# A nanobody interface on the response regulator DesR

The binder covers a surface of DesR, a transcriptional regulatory protein from Betaproteobacteria, that runs from a helical face bearing tyrosine and arginine to a neighbouring stretch of loops. The binder is a nanobody of 119 residues, numbered sequentially along the chain rather than by an antibody scheme. All structures and outcomes here are computer predictions based on a modelled interface, and none has been measured.

Target sequence: MPLRVFLVEDNPAIRERLIESLTATGSIDVVGHAETERQAVEALSDGSWDAVLLDLQLKQGTGLGVLRAIAPSRPLGAKILVLTTYAIPQYRDRSLALGADAFFDKSQEYERAVDMLSELARSRSAPA

Starting nanobody: QVKLQESGGGLVQPGGSLRLSCASSVPISSFQLVGWYRQAPGKQRELVAGIFDDDFTVYADSVKGRFTISRDDAKNTVFLQMNSLTTEDTAVYYCNAHIAKNDHEKDYWGQGTQVTVSS

At the start, binder residues Gln32 and Leu33 of CDR1 and Phe52 of CDR2 gather around target Tyr91, while framework Tyr37 and Leu47 meet target Gln90. CDR2 also faces target Arg68 and Arg94, and CDR3 reaches target Tyr86 and the loop spanning Leu56 to Thr62. Every swap is made in the nanobody, and each variant is built on and compared with the current lead, initially the starting design.

## The helical face and its edges

The first variant has isoleucine in place of Phe52 (CDR2) and leucine in place of Lys101 (CDR3), and its predicted binding is much weaker. Phe52 lies against target Leu64, Gln90, Tyr91 and Arg94, whereas isoleucine misses Leu64. Leu101 only grazes target Thr62, on which lysine rested. Binder Asp54 also loses its salt bridges to target Arg68 and Arg94, although binder Asp53 picks up Arg94. The smaller side chain at 52 may unsettle CDR2.

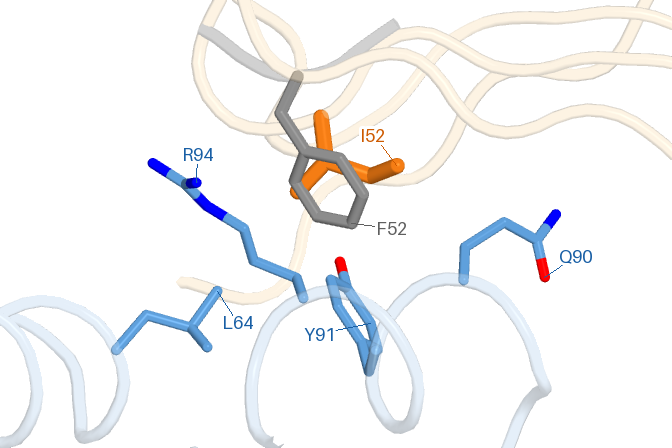
Isoleucine in place of Phe52 beside target Leu64, Gln90, Tyr91 and Arg94, with the old side chain gray, the new one orange and target residues blue. Each close-up shows one of several predicted models, with close polar atoms joined by dashes; the description keeps to bonds found in a majority of the models.

With glutamate in place of Asp54 and methionine in place of His98 (CDR3), the design scores far below the lead. No reliable pose emerges, so only the old contacts offer clues. Glutamate keeps the charge that pairs with the target arginines but extends its reach, and methionine lacks the ring with which His98 packs against target Tyr86 and Tyr91 and hydrogen-bonds to Tyr86.

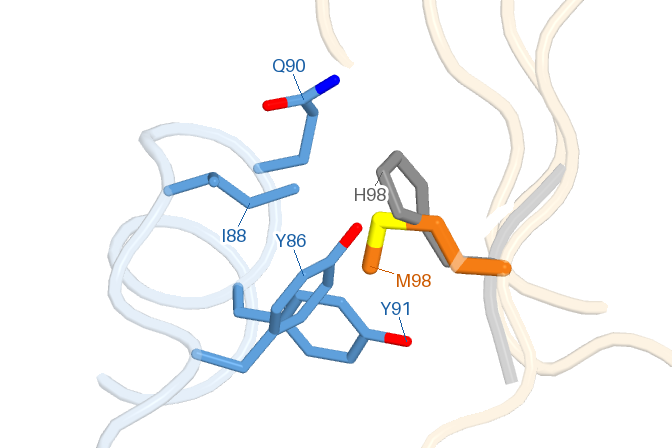
Methionine in place of His98, laid onto the earlier design's pose, near target Tyr86, Gln90 and Tyr91.

Serine in place of Leu33, together with alanine in place of Asp103 (CDR3), greatly reduces predicted binding. The model cannot place this variant with confidence. Alanine removes a negative charge close to target Asp10, which should be welcome, but shortens a side chain resting on target Lys59. Serine gives up the nonpolar bulk that covers target Gln90 and Tyr91.

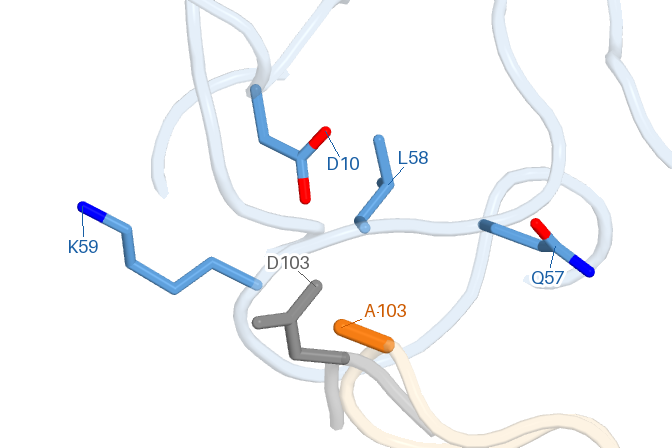
Alanine in place of Asp103 near target Asp10, Leu58 and Lys59.

## CDR3 between the tyrosines and the loop

The next variant carries leucine in place of Ala100 and threonine in place of Asp107, both in CDR3, and ranks higher. Alanine scarcely reaches the target, but leucine settles against target Leu56, Thr62, Tyr86 and Tyr91. Filling this largely nonpolar recess is the likelier cause, since position 107 makes no steady contact either way. Binder Gln32 gains target Thr62, while binder Asn102 and Asp103 lose hydrogen bonds to the target loop's backbone. Both swaps are carried into the new lead.

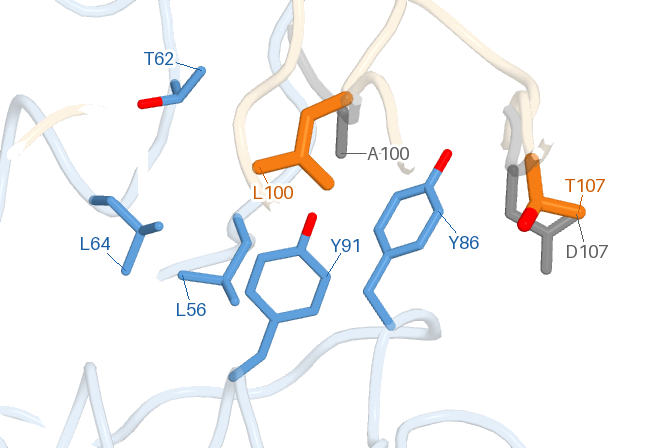
The variant with leucine in place of Ala100 and threonine in place of Asp107, shown with target Leu56, Thr62, Tyr86 and Tyr91.

Predicted binding is weaker with glutamine in place of His98 and arginine in place of Asn102. Histidine only brushes target Ile88 and Tyr91 in the current lead, and glutamine adds a hydrogen bond to Tyr91. Asn102 bonds to target Gln57 through its backbone, while arginine bonds to Gln57 and forms salt bridges with target Asp10 and Asp55. These apparent gains leave the decline unexplained.

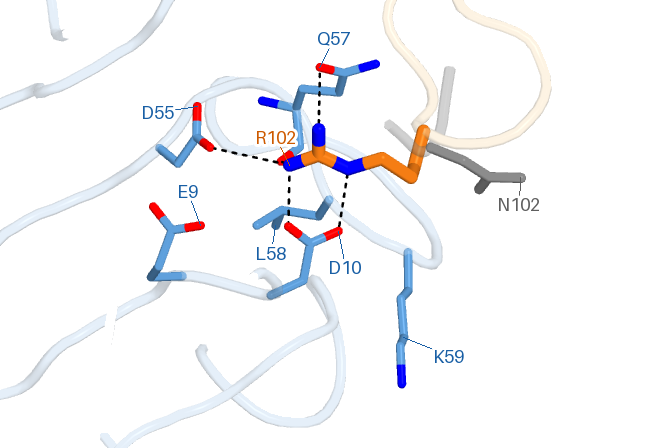
Arginine in place of Asn102 among target Asp10, Asp55 and Gln57.

A broader variant puts isoleucine in place of Asp54, serine in place of Phe56 (CDR2), tryptophan in place of Leu100 and phenylalanine in place of His104 (CDR3). It ranks far lower and has no dependable pose. The charge facing the target arginines is gone, as is the ring lying on target Arg94 and Ala97. Tryptophan may also overfill the recess, whereas His104 had little contact to lose.

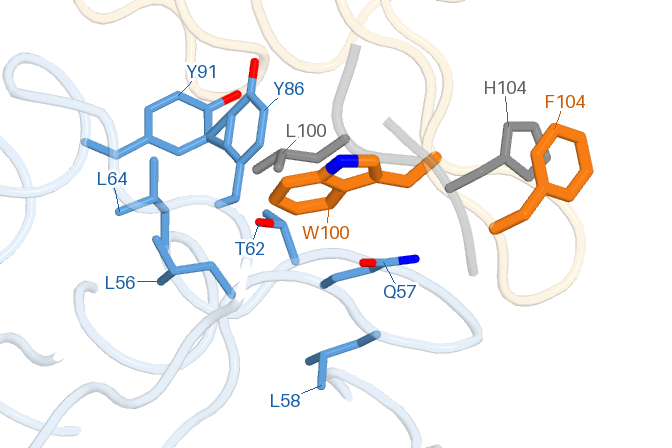
Tryptophan in place of Leu100 and phenylalanine in place of His104, near target Leu56, Gln57, Tyr86 and Tyr91.

The modelled interaction gets much weaker with tyrosine in place of Leu33, valine in place of Phe56, aspartate in place of Leu100 and aspartate in place of Asn102. The pose is unresolved. Plausible costs include burying a charge in the recess and bringing another toward target Asp10 and Asp55, as well as altered packing on the helical face.

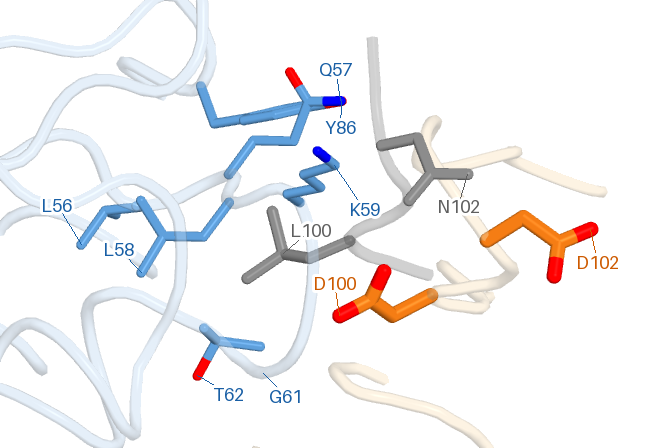
Aspartate in place of both Leu100 and Asn102, laid onto the earlier design's pose, near target Leu56, Gln57, Thr62 and Tyr86.

## Around target Tyr86 and Tyr91

Another variant combines tryptophan in place of Leu33, isoleucine in place of Phe52, serine in place of Asp54 and tryptophan in place of Glu105 (CDR3). It scores well below the lead, without a credible pose. The swaps reshape both side chains that cover target Gln90 and Tyr91, remove the Asp54 charge and add bulk where Glu105 lies on target Tyr86. Their effects cannot be separated.

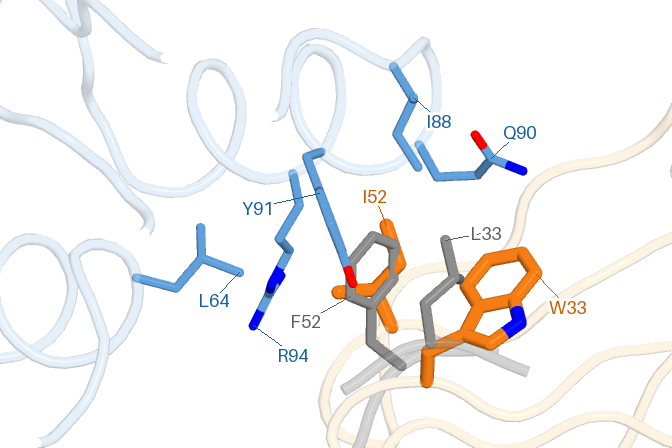
Isoleucine in place of Phe52 and tryptophan in place of Leu33, around target Gln90, Tyr91 and Arg94.

Threonine in place of Phe56, valine in place of Leu100, arginine in place of Asn102 and serine in place of Glu105 together reduce predicted binding sharply. The placement is again uncertain. Apart from arginine, each replacement is smaller, so lost packing on target Arg94, Ala97 and the tyrosines is a reasonable guess.

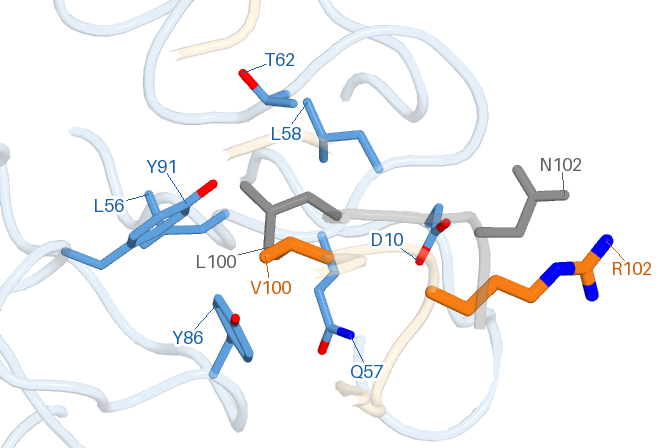
Valine in place of Leu100 and arginine in place of Asn102, with target Asp10, Leu56, Gln57 and Tyr86.

With glutamate in place of Gln32, isoleucine in place of Asp53, glutamine in place of His98 and aspartate in place of Lys101, the design ranks lower. Position 32 trades target Thr62 for Leu64 and a salt bridge to Arg68. Position 53 still only skims target Arg68, and 101 keeps its backbone bond to target Gln57. Gln98 again bonds to target Tyr91. The contacts show no clear cause, though both variants with Gln98 fall behind, which casts suspicion on it.

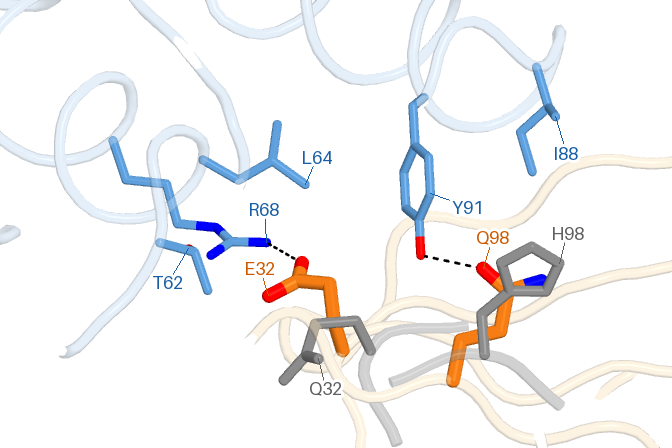
Glutamate in place of Gln32 and glutamine in place of His98, near target Leu64, Arg68 and Tyr91.

Predicted binding is essentially unchanged by asparagine in place of Leu100 and leucine in place of Asp103, and the lead stays. Asparagine retains only target Tyr86 from the recess. Leu103 removes the like charge near target Asp10, packs on that residue and on Gln57 to Lys59, and restores a backbone bond to Leu58. Binder Gln32 shifts from target Thr62 to Tyr91. Gains along the loop may offset losses in the recess.

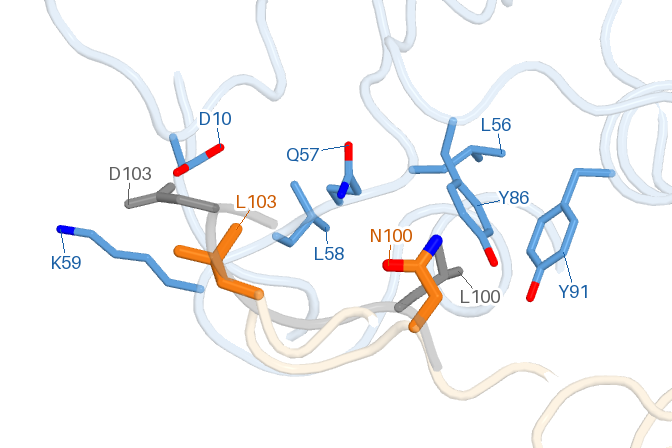
Asparagine in place of Leu100 and leucine in place of Asp103, with target Asp10, Leu58, Lys59 and Tyr86.

A variant bearing serine in place of Gln32, tyrosine in place of Asp54, tryptophan in place of His98 and methionine in place of Leu100 ranks far below the lead. It finds no convincing pose. Methionine is a mild change and serine may no longer reach target Thr62, but the lost charge at 54 and a larger ring beside target Tyr91 seem likelier costs.

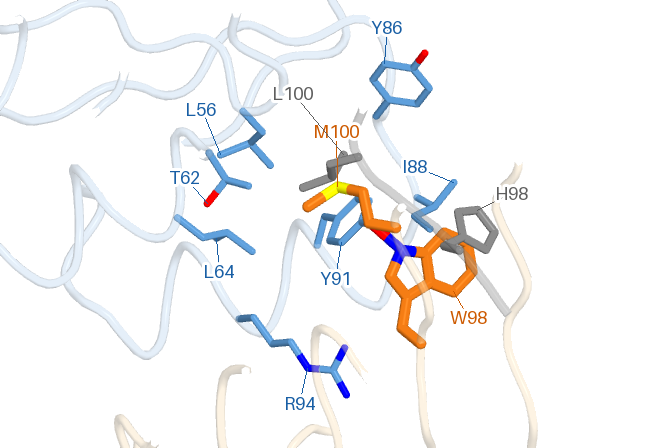
Methionine in place of Leu100 and tryptophan in place of His98, near target Leu56, Tyr86, Ile88 and Tyr91.

## CDR2 and the target arginines

Tryptophan in place of Phe56, paired with aspartate in place of Lys101, scores about level with the lead and is not kept. The larger ring preserves packing on target Arg94 and Ala97 and extends to Asp93. Asp101 loses the backbone bond to target Gln57 and touches the loop only lightly. Position 56 appears to have room for a bigger aromatic group.

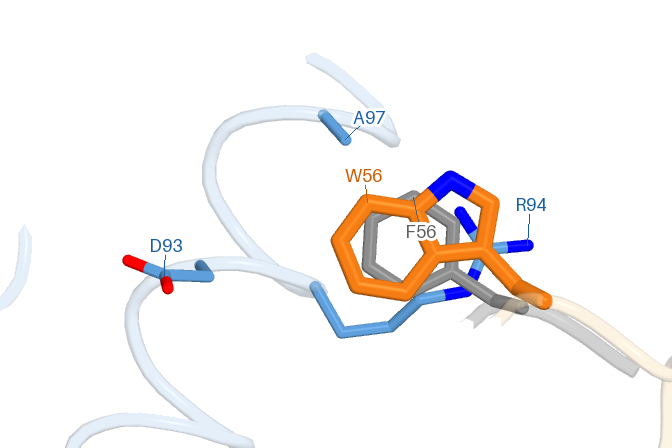
Tryptophan in place of Phe56 against target Asp93, Arg94 and Ala97.

Predicted binding is far weaker when CDR2 receives asparagine in place of Phe52, glutamate in place of Asp54, leucine in place of Phe56 and phenylalanine in place of Val58. No trustworthy pose results. Both rings flanking target Arg94 disappear, the acid between them lengthens, and the new ring at 58 may crowd target Gln90.

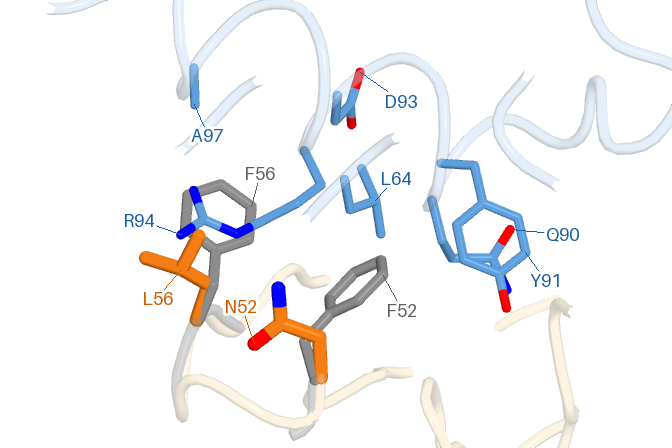
Asparagine in place of Phe52 and leucine in place of Phe56, laid onto the earlier design's pose, near target Tyr91, Arg94 and Ala97.

With lysine in place of Asp54 and aspartate in place of Glu105, the modelled interaction weakens greatly. Lysine makes no lasting contact where aspartate bridged target Arg68 and Arg94, as expected of a positive charge facing arginines. The shorter Asp105 gives up its backbone bond and most of its packing with target Tyr86, so both swaps may contribute.

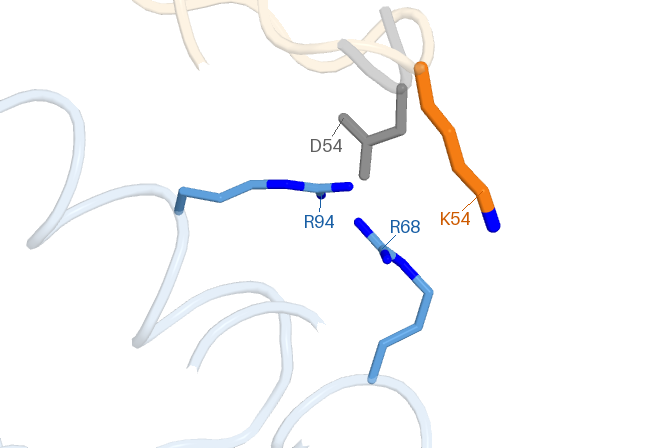
Lysine in place of Asp54 opposite target Arg68 and Arg94.

## The target loop and its nearby aspartates

The design ranks higher with arginine in place of Ser30 (CDR1), glutamate in place of Gln32, asparagine in place of Lys101 and arginine in place of Asn102. Asn101 exchanges a backbone bond to target Gln57 for hydrogen bonds to the backbone of target Leu58, Lys59 and Gly61. Arg102 bridges target Asp10 and Asp55 and bonds to the backbone of Gln57 and Leu58, despite lying near target Lys106. Glu32 moves from target Thr62 to Leu64 and Tyr91, binder His98 regains its bond to target Tyr86, and position 30 makes no steady contact.

Arg102 and Glu32 have both appeared in variants that ranked lower, so any benefit probably depends on context, perhaps on Asn101 securing the loop while His98 remains. All four swaps pass into the new lead.

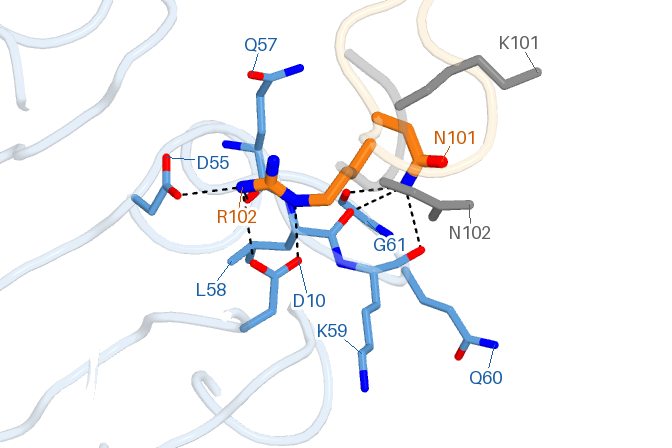
Arginine in place of Asn102 and asparagine in place of Lys101, with target Asp10, Asp55 and the loop from Gln57 to Gly61.

Glutamate in place of His98, aspartate in place of Asn101, arginine in place of Asp103 and glutamate in place of Thr107 reduce predicted binding. Glu98 still packs on both target tyrosines but no longer bonds to Tyr86. Asp101 keeps only the bond to target Gly61, plausibly because it lacks asparagine's amide hydrogen-bond donor. Position 103 shifts from target Lys59 to Gln60, and 107 remains peripheral.

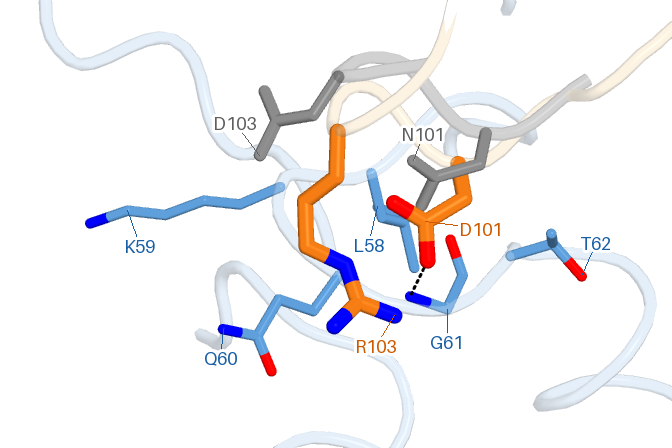
Aspartate in place of Asn101 and arginine in place of Asp103, along the target loop from Leu58 to Thr62.

## The assembled interface

The best design overall carries Arg30, Glu32, Leu100, Asn101, Arg102 and Thr107. Its interface is modelled with confidence, and its predicted binding is far stronger than that of the starting nanobody.

Final nanobody: QVKLQESGGGLVQPGGSLRLSCASSVPISRFELVGWYRQAPGKQRELVAGIFDDDFTVYADSVKGRFTISRDDAKNTVFLQMNSLTTEDTAVYYCNAHILNRDHEKTYWGQGTQVTVSS

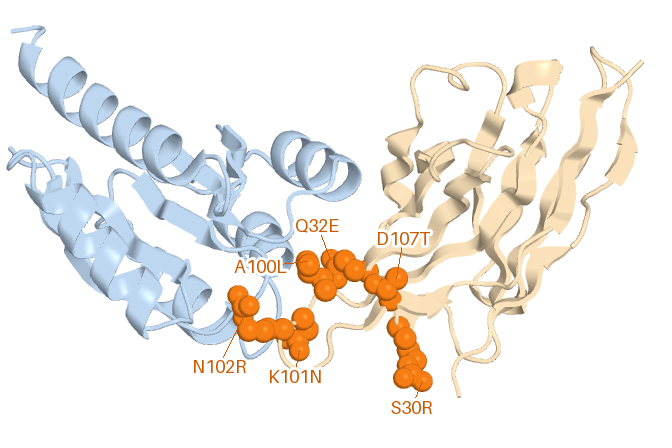
The whole final complex, with the target pale blue, the binder pale orange and side chains that differ from the start as orange spheres.

## What the predictions favor on this surface

Because swaps are always tested in groups, these preferences are inferences. On the helical face, the predictions favor leucine at binder position 33 and phenylalanine at 52 over target Gln90 and Tyr91, supported by framework Tyr37 and Leu47. They favor an aromatic ring at 56 over target Arg94 and Ala97, and aspartate at 54 between target Arg68 and Arg94. Every variant that replaces Asp54 ranks far lower, even with glutamate.

In CDR3, they favor histidine at 98 against target Tyr86 and Tyr91, and leucine at 100 in the adjoining recess, although asparagine there is tolerated alongside Leu103. The target loop's backbone suits a neutral amide at 101, and in that setting arginine at 102 complements target Asp10 and Asp55. The predictions argue against losing the CDR2 rings, putting a positive charge opposite the target arginines, replacing Leu33, His98 or Glu105, and placing a charged or very bulky side chain at 100.